# Designing a minibinder against a marine prolyl 4-hydroxylase domain protein

The target is a prolyl 4-hydroxylase alpha subunit Fe(2+) 2OG dioxygenase domain-containing protein from a marine metagenome.

Target sequence: MEEFNDLISCPTAHQVSYEIMHSGEMLYDLEQMTGISGLLPDPHLVGAGFSIFRDGSYLGPHYDFNWNDRLRLHRKLTSLLFITPGWKEEWGGHHELWTNSPDKDKNAKKAYSHVPLFNRFYIDENVKKGPYHAVSKVNCPDEVEGRCAIRFFYYISSSEYDPNDPPHKSIYTTNEYTHNKLYEEEYNKS

Starting binder: MKKRVKPIAKRKKVGGILVIEVDLGVDEEDVKEVMKNIKDPDLKLKALKLLLEFLRDVEIIDE

Co-folded model of the target and the binder:
């Protein structure tokens, strides 16, 4: 996965953020859709911005950080807008939710799969030690640059972190052998 | 006047996790040519604004 969120090398990501995704109108729309009030954006785009998965790329089951140290806020929502025109289901790059990490639970399984079709907007809620999610292997034609998305995180206003959910970084599958074997079995069954 | 198709926000729970899916209802062909060569920051921003304006008028359904 390649990410593009630097102000100097990718000013467009910051322009999209403050014109659209971080606007009061967007925050209102997100509150109406989710029923969650008190949402705040991160103007520094930590873990956010444009991303691309090129042909052959994937990202195994993991869950993202829960606390933004600079803002001192808990991460509450992930949003994705998929922006590759003409994307097809058979090209992979699906946004998947998993019941757990295959490293930690031999019964871990894919519970949800979302095809990253152009013009799809997706939201999920951050939970304690989750959600486990993945990007399925991309298998797109050479003329297609890759599975492109705009990812933004939203936070809950708070003066302190939750002591029952202490700050952590993104947690990835720690065993490459276990991760690759289980993930390959999923794809080799089709 | 053609009625714009109202986007549908499908709201569901997956293993207790809130998930929302929205197909924005923008005609892909109308935007495809603009998105094809996104090297101009102003055109990219305008295309993204068009895509995201449909969020203002979504119909929410629970699944």
């Amino acid at each position: 996965m390649e990410e593009f969120n630097d102000l100097i090398s990718c000013p467009t990501a910051h322009q999209v953020s403050y014109e659209i995704m971080h606007s009061g109108e967007m925050l209102y729309d997100l509150e109406q859709m989710t029923g969650i009030s008190g949402l705040l954006p991160d103007p520094h785009l930590v873990g956010a911005g444009f991303s691309i998965f090129r042909d052959g790329s994937y990202l195994g089951p993991h869950y993202d950080f829960n606390w933004n140290d600079r803002l001192r806020l808990h991460r509450k929502l992930t949003s994705l807008l998929f922006i590759t025109p003409g994307w097809k289901e058979e090209w992979g790059g699906h946004h998947e939710l998993w019941t757990n990490s295959p490293d930690k639970d031999k019964n871990a399984k894919k519970a949800y799969s979302h095809v990253p079709l152009f013009n799809r907007f997706y939201i999920d809620e951050n939970v304690k030690k989750g959600p486990y999610h993945a990007v399925s292997k991309v298998n797109c034609p050479d003329e297609v640059e890759g599975r492109c998305a705009i990812r933004f995180f939203y936070y809950i206003s708070s003066s302190e972190y939750d002591p029952n959910d202490p700050p952590h970084k993104s947690i990835y599958t720690t065993n490459e052998y276990t991760h690759n074997k289980l993930y390959e079995e999923e794809y080799n069954k089709s | 006047m053609k009625k714009r198709v109202k986007p549908i926000a499908k709201r569901k729970k997956v293993g207790g996790i809130l998930v929302i899916e929205v197909d924005l209802g923008v005609d892909e062909e109308d935007v495809k040519e603009v998105m094809k060569n996104i090297k101009d920051p102003d055109l990219k921003l305008k295309a993204l604004k068009l895509l995201l304006e449909f969020l203002r008028d979504v119909e929410i359904i629970d699944e």

All structures and binding effects described here are computational predictions, and none was measured experimentally.

## 1. R11D, L18R, E21M, K49D

Replacing these four binder residues gave a variant inferior to the starting design by the score. R11 had hydrogen-bonded to the backbone of target M33, L18 had rested against target T34 and E125, and E21 had hydrogen-bonded to target Y112. K49 had formed a salt bridge with target E19, which aspartate would be expected to repel. The variant could not be placed reliably, so its contacts were unknown.

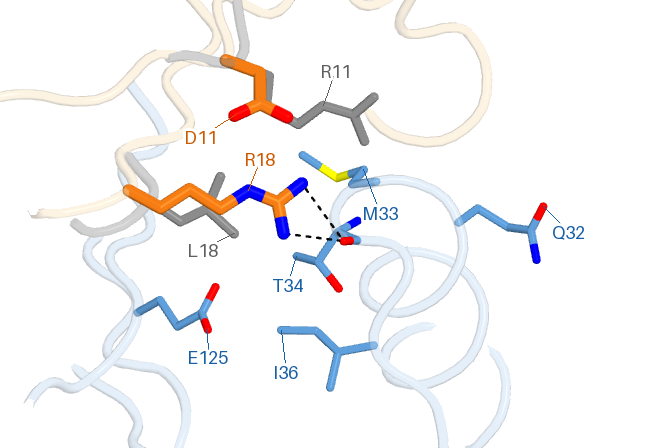
L18R and R11D near target M33, T34 and E125, with old side chains in gray, new ones in orange and target residues in blue. Only one of the repeated predictions is pictured each time, with dashes for its possible hydrogen bonds; the text follows the consensus of the predictions, so the two can differ.

## 2. E28F, L48K

By the score, E28F with L48K was inferior to the start. Binder E28 had hydrogen-bonded to the backbone of target G86, while L48 had sat among target V16, F50, I83 and I150. No dependable pose emerged. Phenylalanine cannot make that bond, and lysine probably suited the hydrophobic patch poorly.

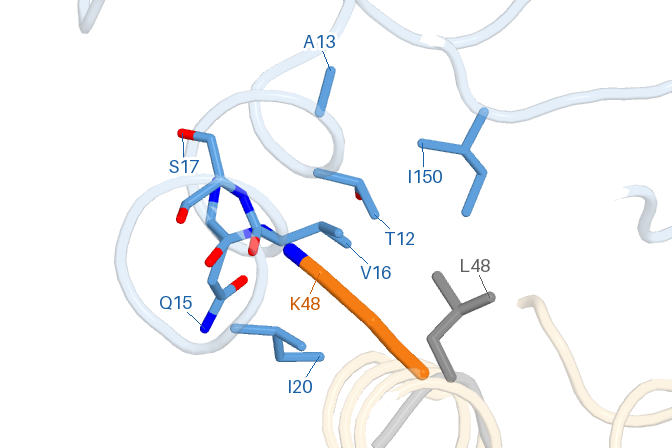
L48K laid onto the earlier design's pose, near target V16, I20 and I150.

## 3. I20F, E21T, K49N, L55R

The variant with I20F, E21T, K49N and L55R was far inferior by the score, and its placement was uncertain. Binder I20 had fitted against target M33, T34 and I123, and L55 against target M26 and F121. Extra bulk and charge at these nonpolar sites may have hurt, as may losing the polar bonds of E21 and K49.

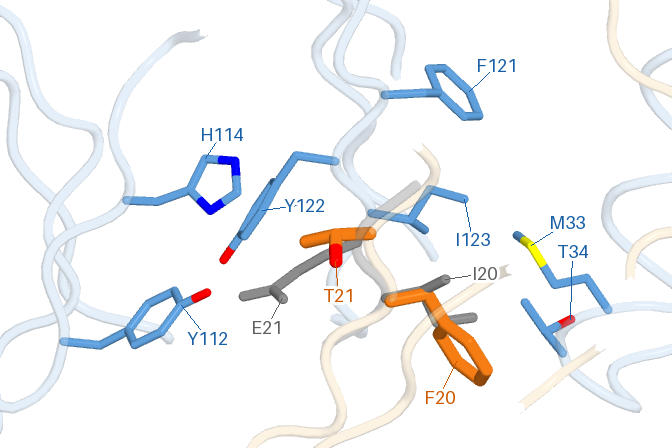
I20F and E21T near target M33, T34, Y112, H114 and I123.

## 4. R11D, L55I

R11D and L55I together proved inferior by the score. Binder position 11 lost its bond to target M33, and I55 met target L81 instead of M26 and F121. The pose shifted, and despite some new contacts, binder D23 lost its salt bridge to target R120 and V22 lost side-chain contact with target F121. Even a conservative exchange like leucine to isoleucine alters shape, though either replacement could have caused the shift.

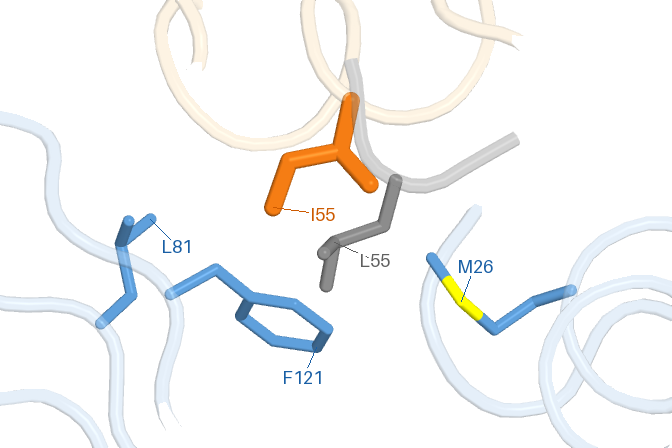
L55I with the old binder laid onto the new pose, near target M26, L81 and F121.

## 5. L18E, L55V

The score rated L18E with L55V inferior, and the binder found no convincing position. Binder L18 had paired its backbone with target E125, so glutamate there would put like charges together. Valine at 55 may have been too short to reach target M26 and F121.

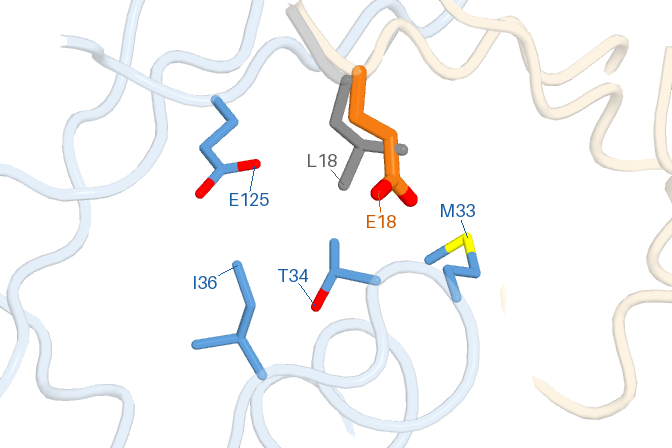
L18E beside target M33, T34, I36 and E125.

## 6. L18R, G25D, L45Q

Combining L18R, G25D and L45Q was far inferior by the score. Binder G25 had only grazed target N119, while L45 had leaned on target Q15 and V16. Without a trustworthy pose the cause was unclear. Arginine at 18 had fared no better than glutamate in these combinations, suggesting that nonpolar contact with target T34 mattered more than the charge of target E125.

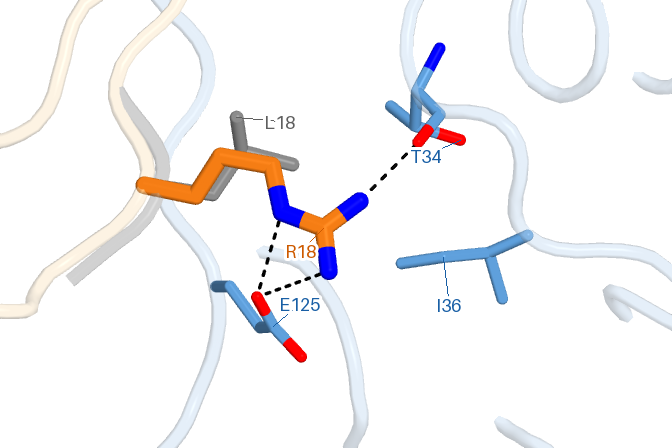
L18R beside target T34, I36 and E125.

## 7. L24F, D42S

L24F with D42S was superior by the score and became the best design so far. Binder L24 had contacted target N119 and bonded to its backbone; F24 lost that bond but reached both N119 and F121. Binder position 42 gave up a faint contact with target Q15. Binder L52 also gained target M26 and L55 gained target D29, while a few contacts elsewhere disappeared. The larger ring plausibly filled space beside target F121, although its effect was not isolated.

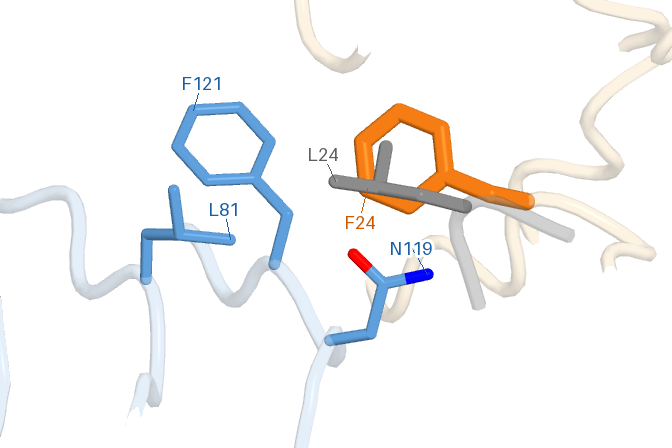
L24F near target L81, N119 and F121.

## 8. V34E, A47I

Against the new best design, V34E with A47I was inferior by the score. Neither binder position engaged the target consistently, before or after. Binder L45 lost contact with target Q15, but the contacts offered little explanation.

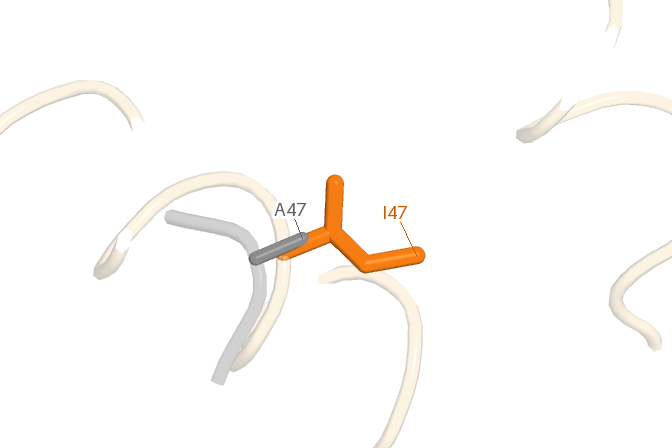
A47I, with no target residue close enough to be drawn.

## 9. K12Q, L18E, V22R, E28N

This variant, carrying K12Q, L18E, V22R and E28N, was far inferior by the score and could not be positioned with confidence. In the best design so far, binder K12 and E28 only brushed target Y112 and F118, respectively. L18 and V22, however, paired their backbones with target E125 and F121. Charging both of these hydrophobic strand positions was the likelier problem.

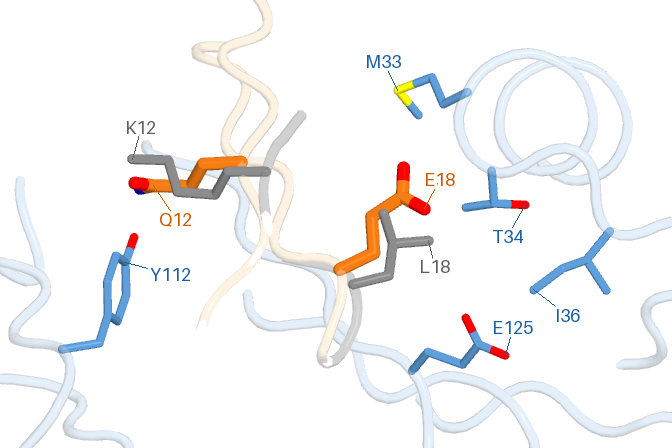
L18E and K12Q near target T34, Y112 and E125.

## 10. A9I, E28K, L55V, R56G

A far inferior score followed A9I, E28K, L55V and R56G, again with no reliable pose. Binder A9 and E28 had been marginal contacts, but L55 had touched target M26, D29, M33 and F121, and R56 had formed a salt bridge with target D29. Valine offers less reach, and glycine both removes the charge and tends to destabilize a helix.

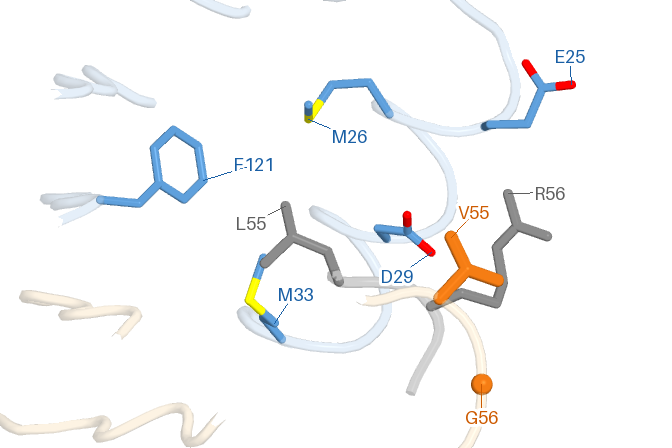
L55V and R56G laid onto the earlier design's pose, near target E25, M26, D29, M33 and F121.

## 11. K3P, K12R, L43E, L50S

With K3P, K12R, L43E and L50S, the design was superior by the score, and all four were carried forward. Binder R12 settled against target Y112, which lysine had only skimmed; arginine's flat guanidinium group suits an aromatic neighbor. Binder E21 gained a hydrogen bond to target H114, and L52 reached target F121. The other three positions had no lasting target contact, though indirect contributions remained possible.

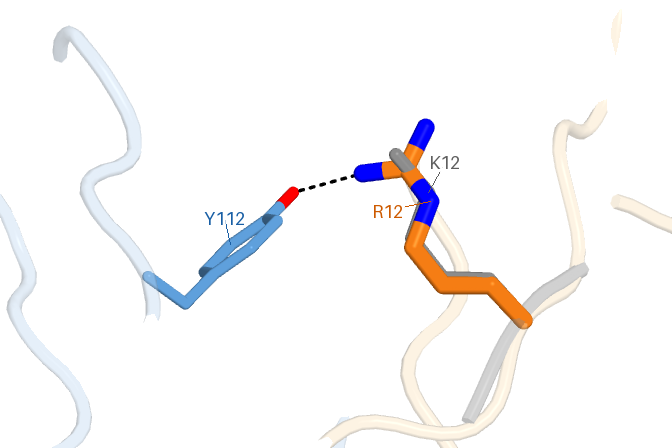
K12R beside target Y112.

## 12. V22M, E28W

V22M and E28W left the variant far inferior by the score. Binder M22 kept its backbone bond to target F121 and also reached target M33. E28, which in the best design so far bonded to target G86, became a tryptophan against target V16, L81, I83 and F118. The pose moved, separating binder I17, V31 and L45 from target E125, F118 and V16, respectively. The larger side chains seemed to gain local contacts at the expense of overall fit.

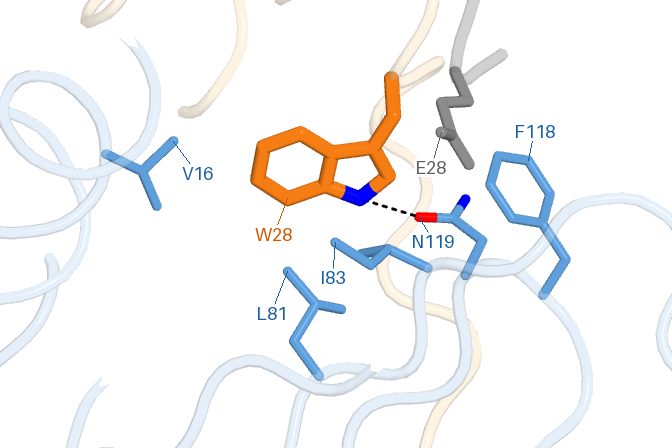
E28W with the old binder laid onto the new pose, near target V16, L81, I83 and F118.

## 13. I17T, I20Y, E21S, E28F

By the score, I17T, I20Y, E21S and E28F made a far inferior variant. Binder T17 traded target E125 and V127 for D124, while Y20 kept isoleucine's partners. S21 lost the hydrogen bonds to target Y112 and H114, presumably being too short, and F28 lost the bond to target G86. Binder R11 also released target M33. These polar losses offered a plausible explanation.

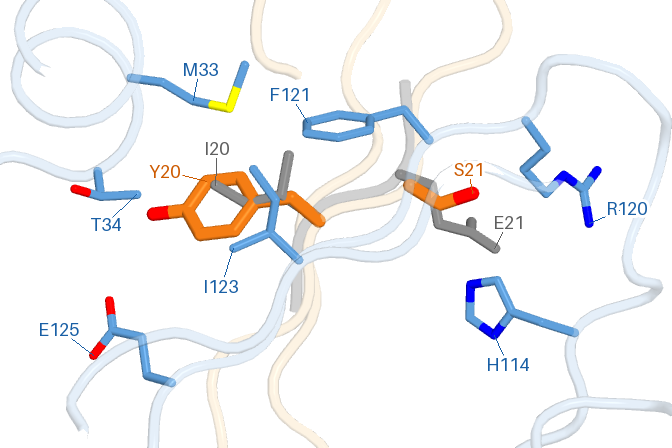
I20Y and E21S near target M33, T34, H114, F121 and I123.

## 14. V14K, L18V, V26L, R56Q

The set V14K, L18V, V26L and R56Q was far inferior by the score. Binder V14 had nestled against target L97, A111 and Y112, but lysine kept only Y112. V18 retained backbone pairing with target E125 yet lost T34, and Q56 lost the salt bridge to target D29. Closer contact between binder L26 and target N119 apparently did not compensate.

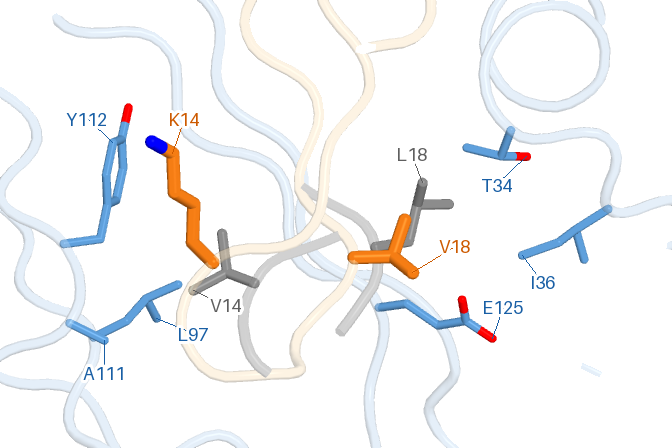
L18V and V14K near target T34, L97, A111, Y112 and E125.

## 15. K32I, V34E, I38V

K32I, V34E and I38V yielded a variant superior by the score, which became the best design so far. Binder K32 had touched target P85; I32 added target F118, a natural partner for a hydrophobic side chain. Binder positions 34 and 38 stayed off the interface, while P41 gained target D6 and L52 lost target I20. V34E had also appeared in the inferior variant 8, so its own effect remained unresolved.

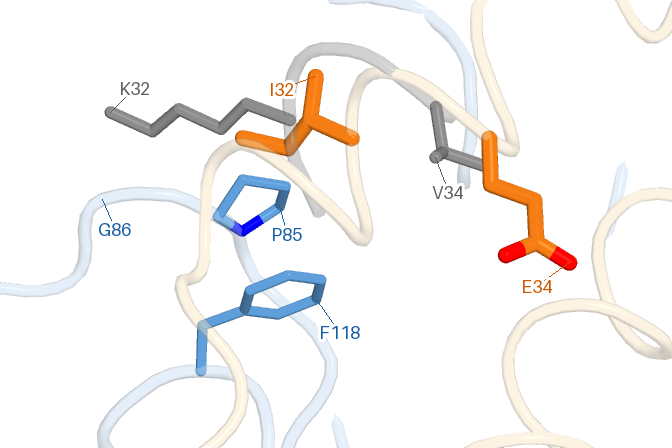
K32I and V34E, with target P85, G86 and F118.

## 16. E21G, V22G

The double replacement E21G and V22G was far inferior by the score. Binder position 21 lost its hydrogen bonds to target Y112 and H114. G22 kept the backbone bond to target F121 but had no side chain to rest against it. Backbone pairing alone appeared insufficient, and adjacent glycines may also have loosened the strand.

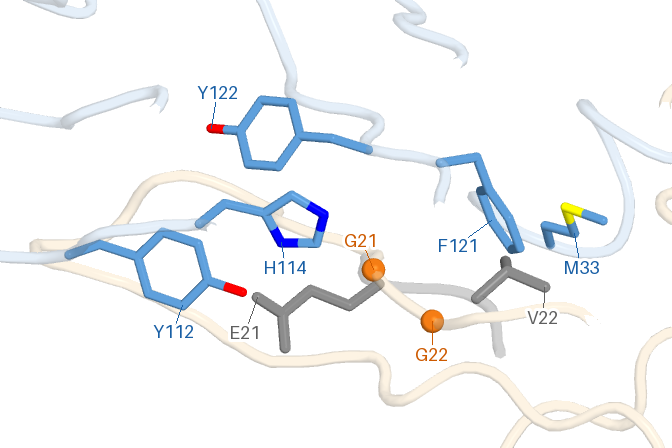
E21G and V22G near target Y112, H114, F121 and Y122.

## 17. I32R, L52Y, V58I, I60L

I32R, L52Y, V58I and I60L produced a far inferior variant by the score. Binder R32 lost target F118 and scarcely reached P85. Y52 met target I20 instead of M26, L81 and F121, perhaps because tyrosine was too large or polar for leucine's site. Binder positions 58 and 60 both lost contact with target M33.

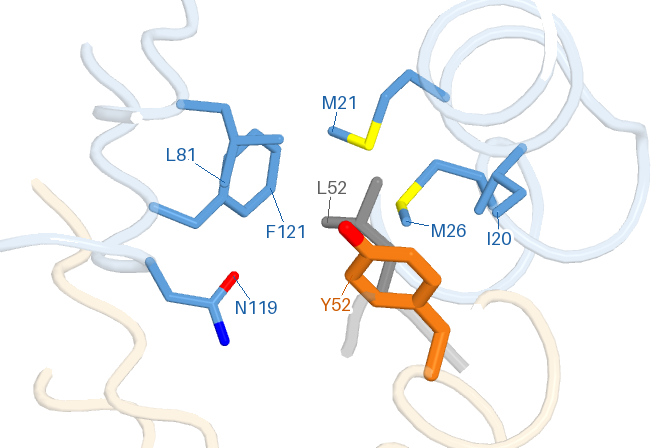
L52Y near target I20, M26, L81 and F121.

## The final design and what the target favors

The best design overall was variant 15, far superior to the start by the score and with a confidently predicted interface. It carried K3P, K12R, L24F, K32I, V34E, I38V, D42S, L43E and L50S.

Final binder: MKPRVKPIAKRRKVGGILVIEVDFGVDEEDVIEEMKNVKDPSEKLKALKSLLEFLRDVEIIDE

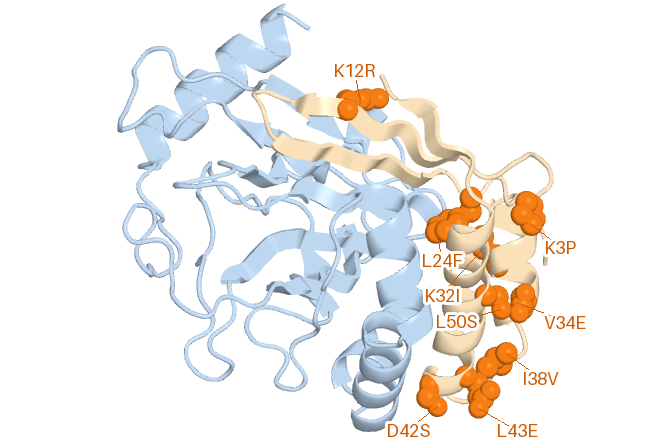
The final complex, with the target in pale blue, the binder in pale orange and side chains that differ from the start as orange spheres.

No replacement was tested alone, so preferences at single positions remain inferences. The predictions favored a binder strand pairing through L18, I20 and V22 with target E125, I123 and F121, and keeping those aliphatic side chains. Nearby, they favored nonpolar V14 and I17, a glutamate at 21 long enough to reach target Y112 and H114, and D23 opposite target R120. Arginines at 11 and 12 bonded to the target M33 backbone and Y112, respectively.

The favored binder also covered target F121 with F24, L52 and L55, met target F118 with V31 and I32, and kept L45 and L48 against the hydrophobic surface around target V16 and I83. Binder E28 bonded to the target G86 backbone, and R56 paired with target D29.

The predictions disfavored variants that put charge into these hydrophobic sites, added bulk at binder positions 20, 22, 28 or 52, shortened positions 18, 21, 55 or 56, or placed glycines in the pairing strand.